A nanobody against a DUF3253 domain

The surface we are looking at is mostly helical, with small hydrophobic side chains among charged ones and loops at its edges. It belongs to a DUF3253 domain-containing protein from Alphaproteobacteria, and our binder is a nanobody that covers it.

Here is the target: MSDPLDALEAAILRLVTERGPGGTISPTDAARAVGGDHPDGWGPLMQPARKIAVRLMKEGRLVITRKGKPVDPDDFRGVYRLSLPSGE

And here is the starting nanobody, our first reference: EVQLLESGGGLVQPGGSLRLSCAASGRLSGLIGMAWFRQAPGKERELVSEIARSGYTVYADSVKGRFTISRDNSKNTLYLQMNSLKPEDTAVYYCNALIPRGRRTVQYWGQGTLVTVSS

Backbone model:
């Protein structure tokens, strides 16, 4: 049974990895990668992408930023970006 | 660790077909997805298709309707059926596996197999 959520998670992780340290992607980049370039395809994936990003941030695997600063994953609004956690 | 071995590349005329295979072995637990990428001379490597753990498939617009990705979990083998091939499909095709290792996600790559579409 196919589930686009797994593909969406894979897309997020693959795209941030390709962008590398210091780079960011938009959640729309991941949604388009799975749902295609037409808004009817990627639009419904935006809320799932947000939920996946929040989970990954809580697991320490992703950072959600606004204006270059990490958000509170339980309380943020507006346009956001995704990036790799700070390297060590 | 993880090893990916591609096969099935070759020379084919426009309009022809090829089927690529990628045998995966090693520590595959936790795999998020597998994918085919390609790189034509002088171009950046690009995603062709991906199949997620759940079986959901994704295709680049340029190959939709012509290429089909599939996976045989009993053999740990990834396939790419390529139909209606065009000269623009000429590239080295790479198998890729995306696997979490701790807090990082690692991509594993095969050596590549060359596909040439030419009259």
């Amino acid at each position: 049974m196919s589930d686009p959520l797994d593909a969406l998670e894979a897309a997020i992780l693959r795209l941030v990895t390709e962008r590398g340290p210091g780079g960011t992607i938009s959640p729309t980049d991941a949604a388009r990668a799975v749902g295609g370039d037409h808004p009817d395809g990627w639009g419904p994936l935006m809320q799932p992408a947000r939920k996946i990003a929040v989970r990954l941030m809580k697991e320490g695997r992703l950072v959600i930023t606004r204006k270059g600063k990490p958000v509170d994953p339980d309380d943020f609004r507006g346009v956001y970006r995704l990036s790799l956690p700070s390297g060590e | 660790e993880v090893q990916l071995l591609e096969s099935g590349g070759g020379l084919v005329q426009p309009g022809g077909s090829l089927r690529l295979s990628c045998a995966a072995s090693g520590r595959l637990s936790g795999l998020i997805g597998m994918a085919w990428f390609r790189q034509a001379p002088g171009k950046e490597r690009e995603l062709v298709s991906e199949i997620a753990r759940s079986g959901y498939t994704v295709y680049a617009d340029s190959v939709k309707g012509r290429f089909t990705i599939s996976r045989d979990n009993s053999k740990n083998t990834l396939y790419l059926q390529m139909n209606s091939l065009k000269p623009e499909d000429t590239a080295v095709y790479y198998c890729n596996a995306l696997i979490p290792r701790g807090r990082r996600t690692v991509q594993y790559w095969g050596q590549g197999t060359l596909v040439t579409v030419s009259s």

Numbering runs sequentially along each chain, without an antibody scheme. Nothing here is measured: every structure and outcome is a computer prediction. Each mutant is built on the reference, the best design so far. Replacements are always in the binder, and the residues they touch are the target's.

We begin with A52Y, Y56R, N96L and L98H. In CDR2, Ala52 rests against Asp6 and Ala7, while Tyr56 spans Ser2, Asp3, Pro4, Ala7 and Val34. In CDR3, Asn96 hydrogen-bonds to Arg14, and Leu98 contacts Ala10 and Arg14. The prediction flags a large possible loss of affinity. No reliable pose emerges, and with both patches disturbed, we cannot single out a cause.

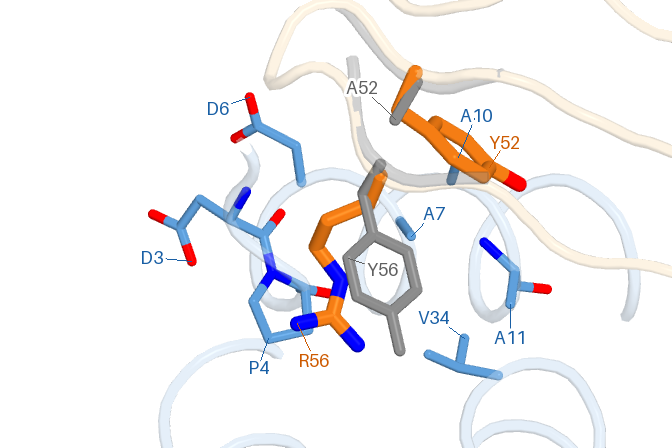
Y56R and A52Y overlaid on the reference pose near target Asp6, Ala7 and Val34, with old side chains gray, new ones orange and target residues blue. Each close-up shows one of several predicted models, with close polar atoms joined by dashes; a bond that most other predictions lack is treated as absent in the text.

Next come I32V and R53L. Ile32, in CDR1, leans on Ala10, and Arg53, in CDR2, grazes Asp6. Introducing them decreases predicted affinity. Both contacts persist, though losing a positive charge near the acidic Asp6 may matter.

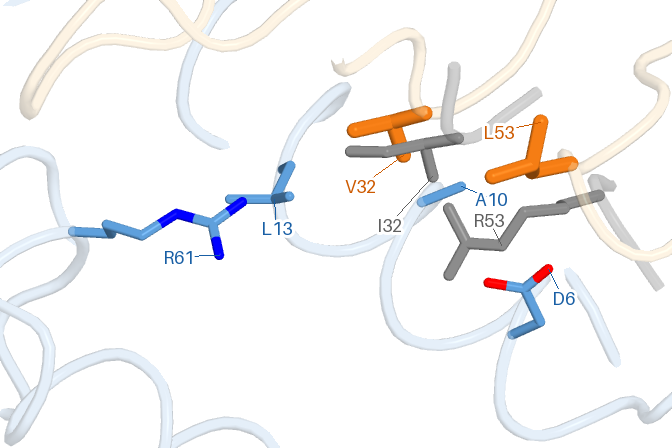
I32V and R53L with target Asp6, Ala10, Leu13 and Arg61.

V58Y changes a CDR2 valine that sits against Val34. The modelled complex is destabilized. Tyrosine meets Ala33 instead, and although the binder's Arg53 gains a salt bridge to Asp6, its Ala52 loses Asp6 and Ala7. The ring probably shifts CDR2 out of its close fit.

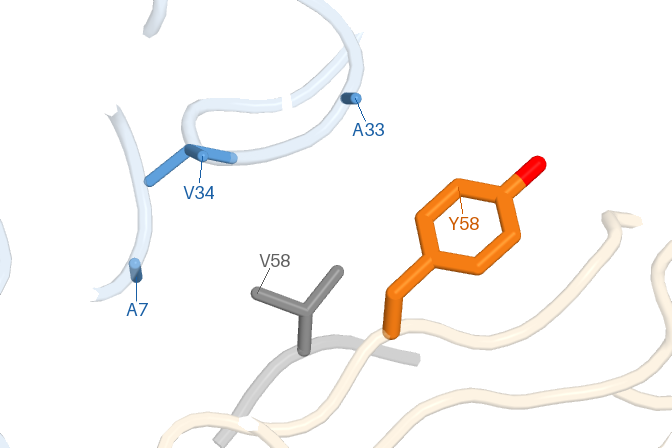
V58Y with target Ala7, Ala33 and Val34.

Now Y56R returns with R103N, changing the broadly contacting tyrosine and a CDR3 arginine that hydrogen-bonds to the Gly60 backbone. This form is predicted to perform far worse than the reference. Its placement is uncertain; a flexible, charged arginine may be a poor substitute for a ring lying across Pro4, Ala7 and Val34.

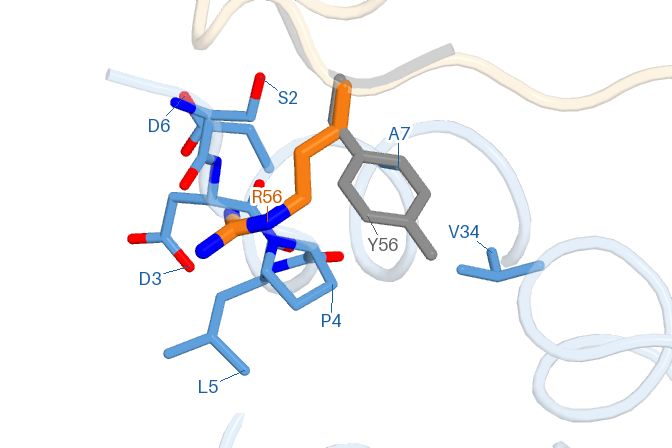
Y56R overlaid on the reference pose, with target Ser2 through Ala7 and Val34.

Consider E50Q, R53P, N96K and L98D. Glu50, in CDR2, forms a salt bridge with Arg14, which Asn96 and Leu98 also touch, while Arg53 skims Asp6. The model warns of a steep drop in affinity. It finds no dependable pose, perhaps because three of Arg14's partners change together.

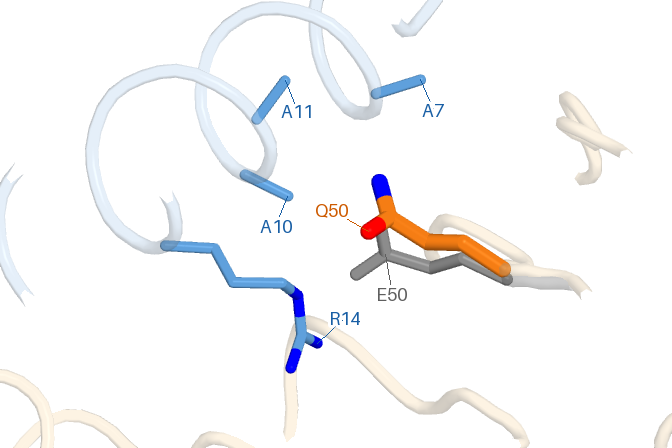
E50Q overlaid on the reference pose, with target Ala7, Ala10, Ala11 and Arg14.

With A52V and V58I, we enlarge the alanine against Asp6 and Ala7 and the valine against Val34. Predicted affinity increases, and this mutant becomes the reference. Both residues keep their partners, so a little extra hydrocarbon may fill the space better, though we cannot say at which position.

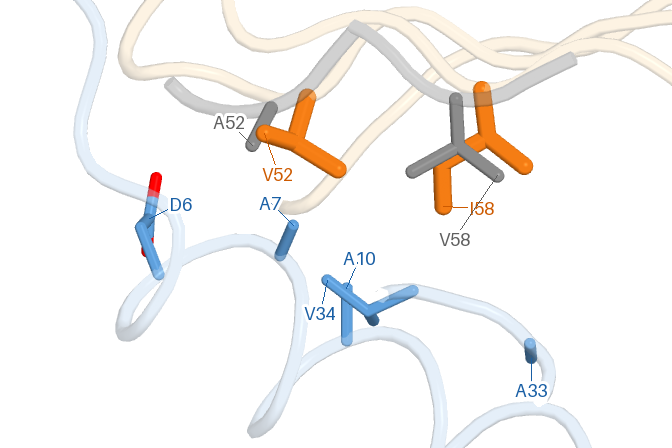
A52V and V58I with target Asp6, Ala7, Ala33 and Val34.

V52H and R53Y put rings where valine meets Asp6 and Ala7 and arginine brushes Asp6. The computed complex is strongly destabilized, with no trustworthy pose. As with tyrosine earlier, a ring at 52 may be too bulky so near the helix.

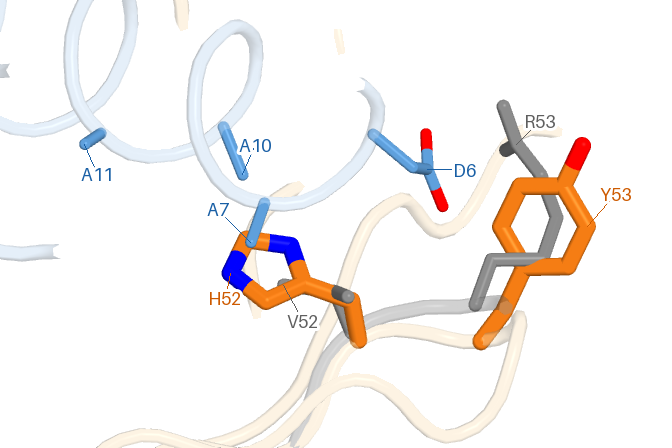
V52H and R53Y overlaid on the reference pose, with target Asp6, Ala7, Ala10 and Ala11.

Then we have R53K and N96I, at the light contact with Asp6 and a hydrogen bond to Arg14. In the model, this form falls behind the reference. Lysine still grazes Asp6, but isoleucine finds no stable partner, and the binder's Gln107 switches its hydrogen bond from Arg14 to Glu18. Arg14 thus loses two polar partners, a plausible cost.

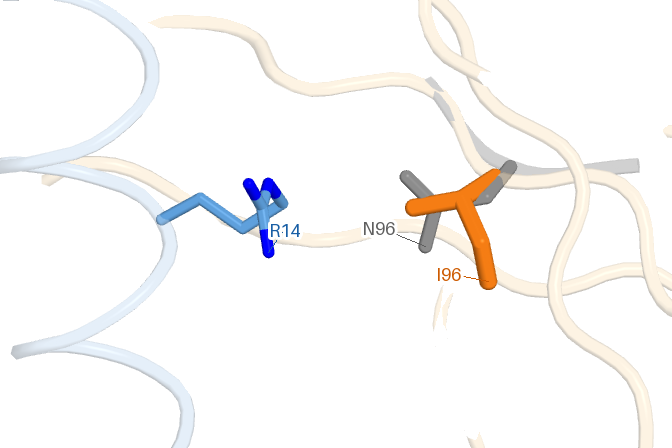
N96I with target Arg14.

L98Q and R104Y both lie in CDR3, where Leu98 rests on Arg14 and Arg104 only skims Pro85 and Gly87. The prediction points to weaker binding. Yet glutamine adds hydrogen bonding to the helix backbone, and tyrosine contacts Leu84 and Pro85, bonding to the latter's backbone. These contacts do not explain the loss.

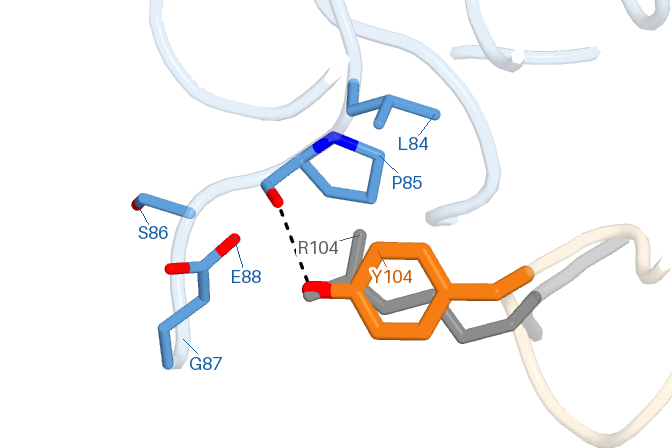
R104Y with target Leu84 through Glu88.

E50V, on its own, replaces the glutamate paired with Arg14. Introducing it sharply decreases predicted affinity, and no convincing pose remains. Valine offers neither charge nor hydrogen bonds to the arginine, so we can infer that this salt bridge anchors the interface.

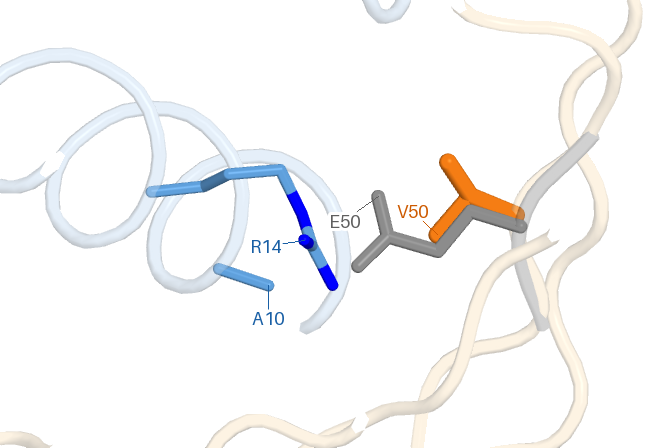
E50V overlaid on the reference pose, with target Ala10 and Arg14.

We turn to Y56L and R103K. In this reference, Tyr56 covers Asp3, Pro4, Ala7 and Val34, and Arg103 lies against Gly60. The complex is predicted to be less stable. Lysine keeps Gly60, but both Leu56 and the binder's Ile58 lose Val34, suggesting that leucine is too small to bridge this patch.

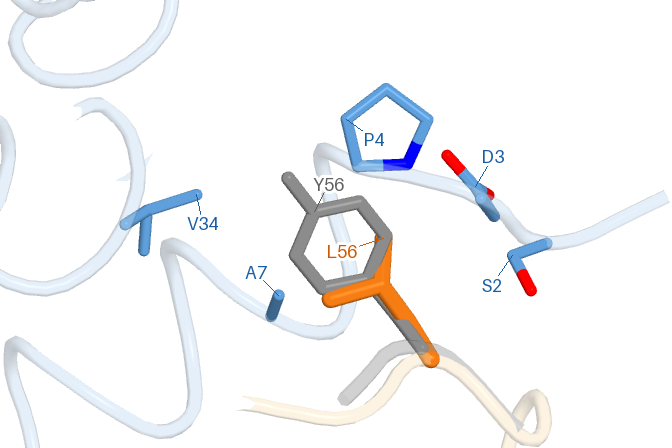
Y56L with target Ser2, Asp3, Pro4, Ala7 and Val34.

P100R changes a CDR3 proline that just reaches the target's Arg61. This form is predicted to perform far better, and becomes the reference. The new arginine lies against Arg61 despite their like charges, while the binder's Ser54 loses a backbone hydrogen bond to Asp6. Arginines can stack, and removing proline may free the loop, but the contacts do not readily explain so large a gain.

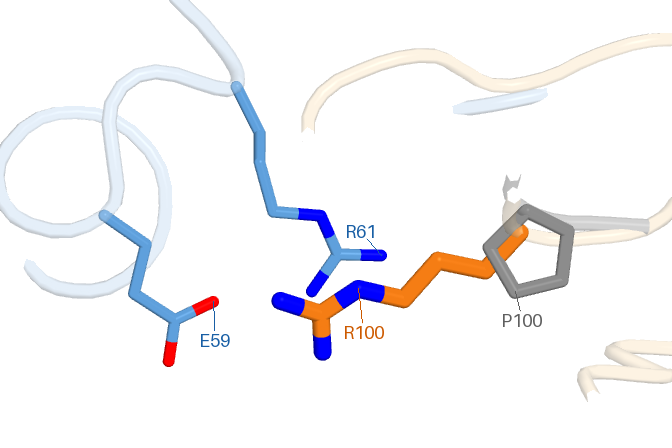
P100R with target Glu59 and Arg61.

Back in CDR2 are S54T and G55I. Ser54 hydrogen-bonds to Asp6 and the Asp3 backbone, and Gly55 lightly touches Ser2. The model signals a large possible loss of affinity. Isoleucine settles against Ser2, but threonine holds no lasting contact. This turn probably has little room for branched side chains.

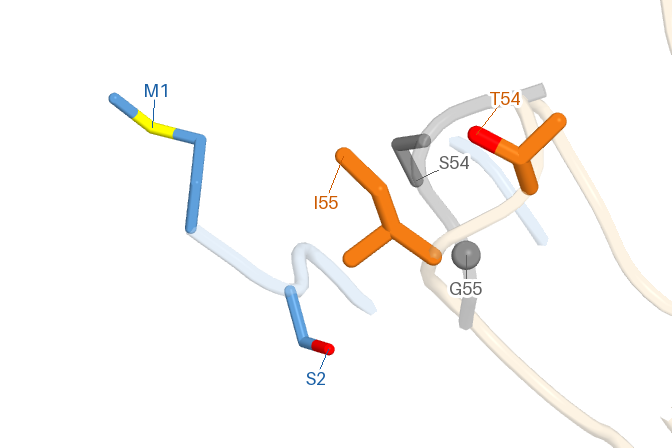
S54T and G55I near target Met1 and Ser2, with the old binder overlaid on the new pose.

Now take E50Y, N96E, L98Y and G102E. The first three positions surround Arg14, and Gly102, in CDR3, brushes the target's Arg61. Together they greatly decrease predicted affinity, leaving the pose unresolved. A new acid at 96 apparently cannot make up for losing Glu50, at least with two rings added nearby.

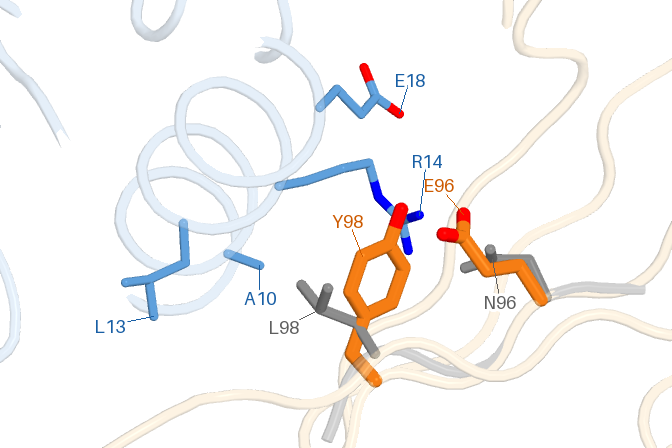
L98Y and N96E overlaid on the reference pose, with target Ala10, Leu13, Arg14 and Glu18.

Y56F removes the hydroxyl from the ring covering Ser2, Asp3, Pro4 and Ala7, and Q107H replaces a CDR3 glutamine that hydrogen-bonds to Arg14. The modelled complex is destabilized. Phenylalanine trades Asp3 for Val34, and histidine touches Arg14 and Thr17 without a hydrogen bond. The binder's Ser54 also loses its bond to Asp6, and its Ile58 loses Val34, so a disturbed CDR2 may contribute.

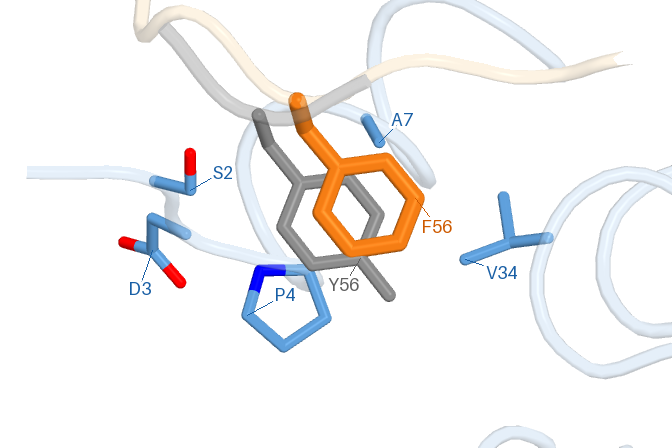
Y56F with target Ser2, Asp3, Pro4, Ala7 and Val34.

E50D and L98D shorten the acid paired with Arg14 and put another where leucine leans on it. This form is computed to fare far worse than the reference, and cannot be placed reliably. Negative charge alone seems insufficient: aspartate may fall short at 50, or be costly to bury at 98.

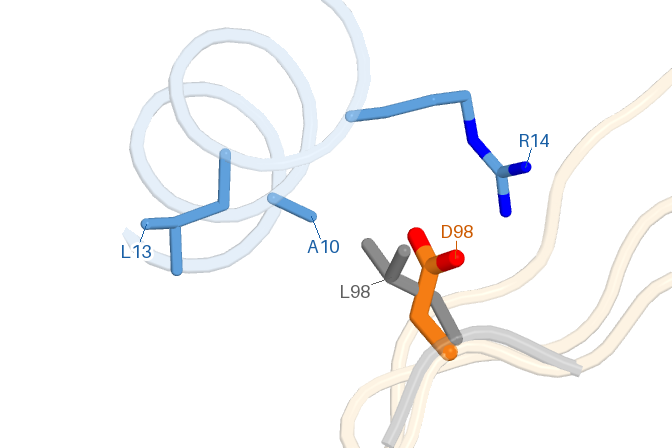
L98D overlaid on the reference pose, with target Ala10, Leu13 and Arg14.

Next are G55P and Q107M, at the glycine skimming Ser2 and the glutamine bonded to Arg14. The prediction flags much weaker binding. Proline only grazes Asp3, the binder's Tyr56 loses Ser2, and methionine lies against Thr17. Either the stiffened turn or the missing hydrogen bond could be responsible.

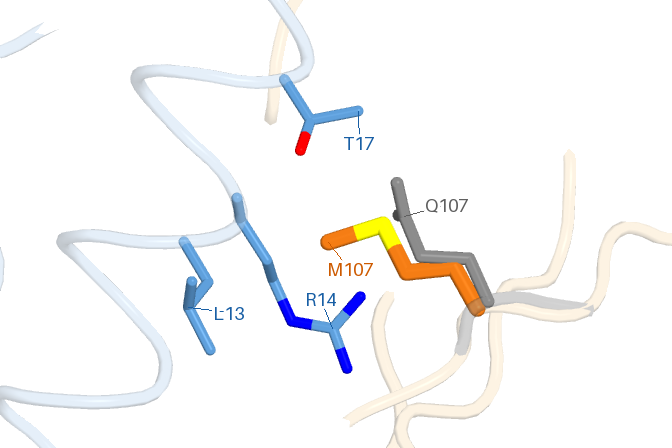
Q107M near target Leu13, Arg14 and Thr17, with the old binder overlaid on the new pose.

Now we combine I32L, G33A, V52A and Q107M. In CDR1, Ile32 contacts Ala10 and Gly33 brushes Arg14; Val52 meets Asp6 and Ala7, and Gln107 bonds to Arg14. Predicted affinity increases, giving us a new reference. The CDR1 contacts are light, Ala52 keeps both partners, and methionine spans Thr17 and Glu18. The binder's Ser54 and Tyr56 gain backbone hydrogen bonds to Asp6 and Ser2, so CDR2 may sit better. No single replacement earns the credit, but methionine's tolerance here casts suspicion on proline in the previous mutant.

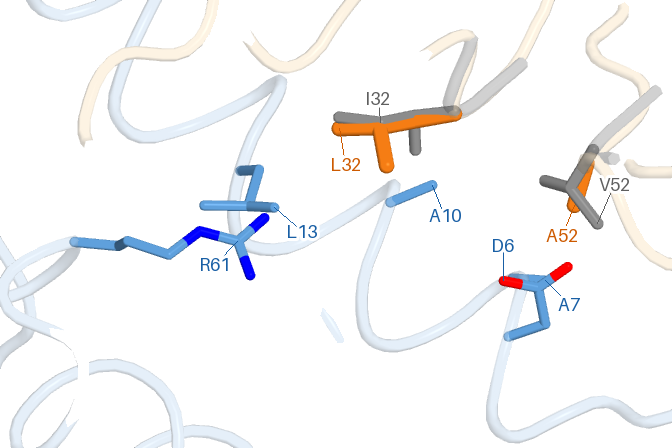
V52A and I32L with target Asp6, Ala7, Ala10, Leu13 and Arg61.

Consider S54R, Y56H, L98I and R104A. Ser54 bonds to Asp3 and Asp6, Tyr56 stretches from Ser2 to Val34, Leu98 contacts Ala10 and Arg14, and Arg104 bonds to the Glu88 backbone. The complex is predicted to be much less stable. Isoleucine keeps both partners, but Arg54 retains only one of serine's hydrogen bonds, histidine loses Val34 and the bond to Ser2, and alanine lets go of Glu88. These losses probably add up.

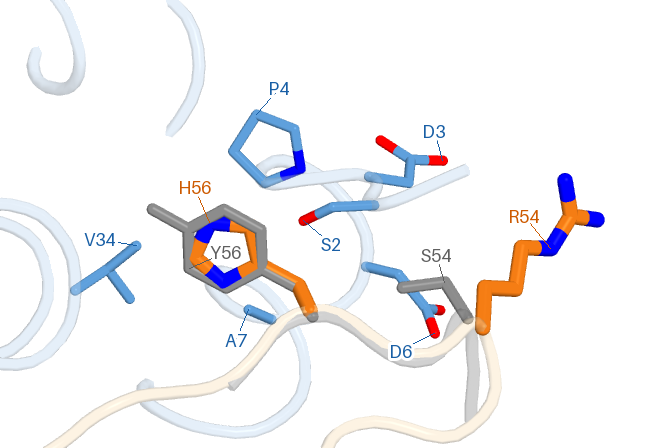
Y56H and S54R with target Ser2, Asp3, Pro4, Asp6, Ala7 and Val34.

The best design overall therefore carries I32L, G33A, V58I, P100R and Q107M. It is predicted to bind far better than the start, with a confidently modelled interface.

Here is its sequence: EVQLLESGGGLVQPGGSLRLSCAASGRLSGLLAMAWFRQAPGKERELVSEIARSGYTIYADSVKGRFTISRDNSKNTLYLQMNSLKPEDTAVYYCNALIRRGRRTVMYWGQGTLVTVSS

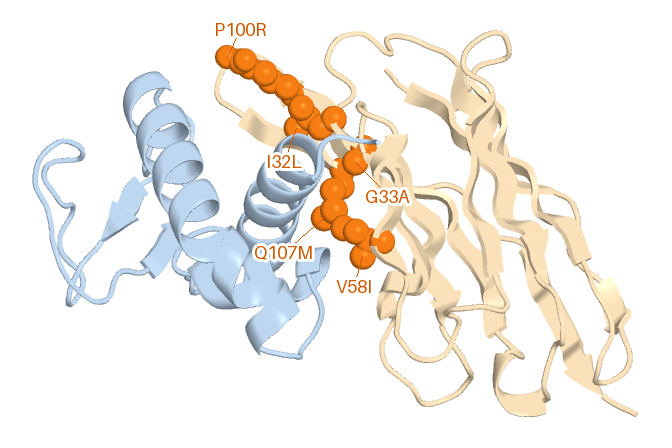
The final complex, with the target pale blue, the binder pale orange and side chains that differ from the start as orange spheres.

So what does this target want? The predictions favor surrounding its Arg14 with the binder's Glu50 for a salt bridge, Asn96 for a hydrogen bond, and Leu98 and framework Phe37 for nonpolar contact. Around the target's Asp3, Asp6 and Ala7, they favor alanine or valine at binder position 52, serine at 54, glycine at 55 and tyrosine at 56, with an aliphatic residue such as isoleucine at 58 against Val34. In CDR3, they favor arginine at 100 beside the target's Arg61, and accept methionine at 107 against Thr17 and Glu18.

They argue against replacing Glu50 or placing tyrosine at 58. Less certainly, since these replacements came in combinations, they also discourage rings at 52, bulk or rigidity at 54 and 55, acid at 98, and giving up Arg53 or Tyr56.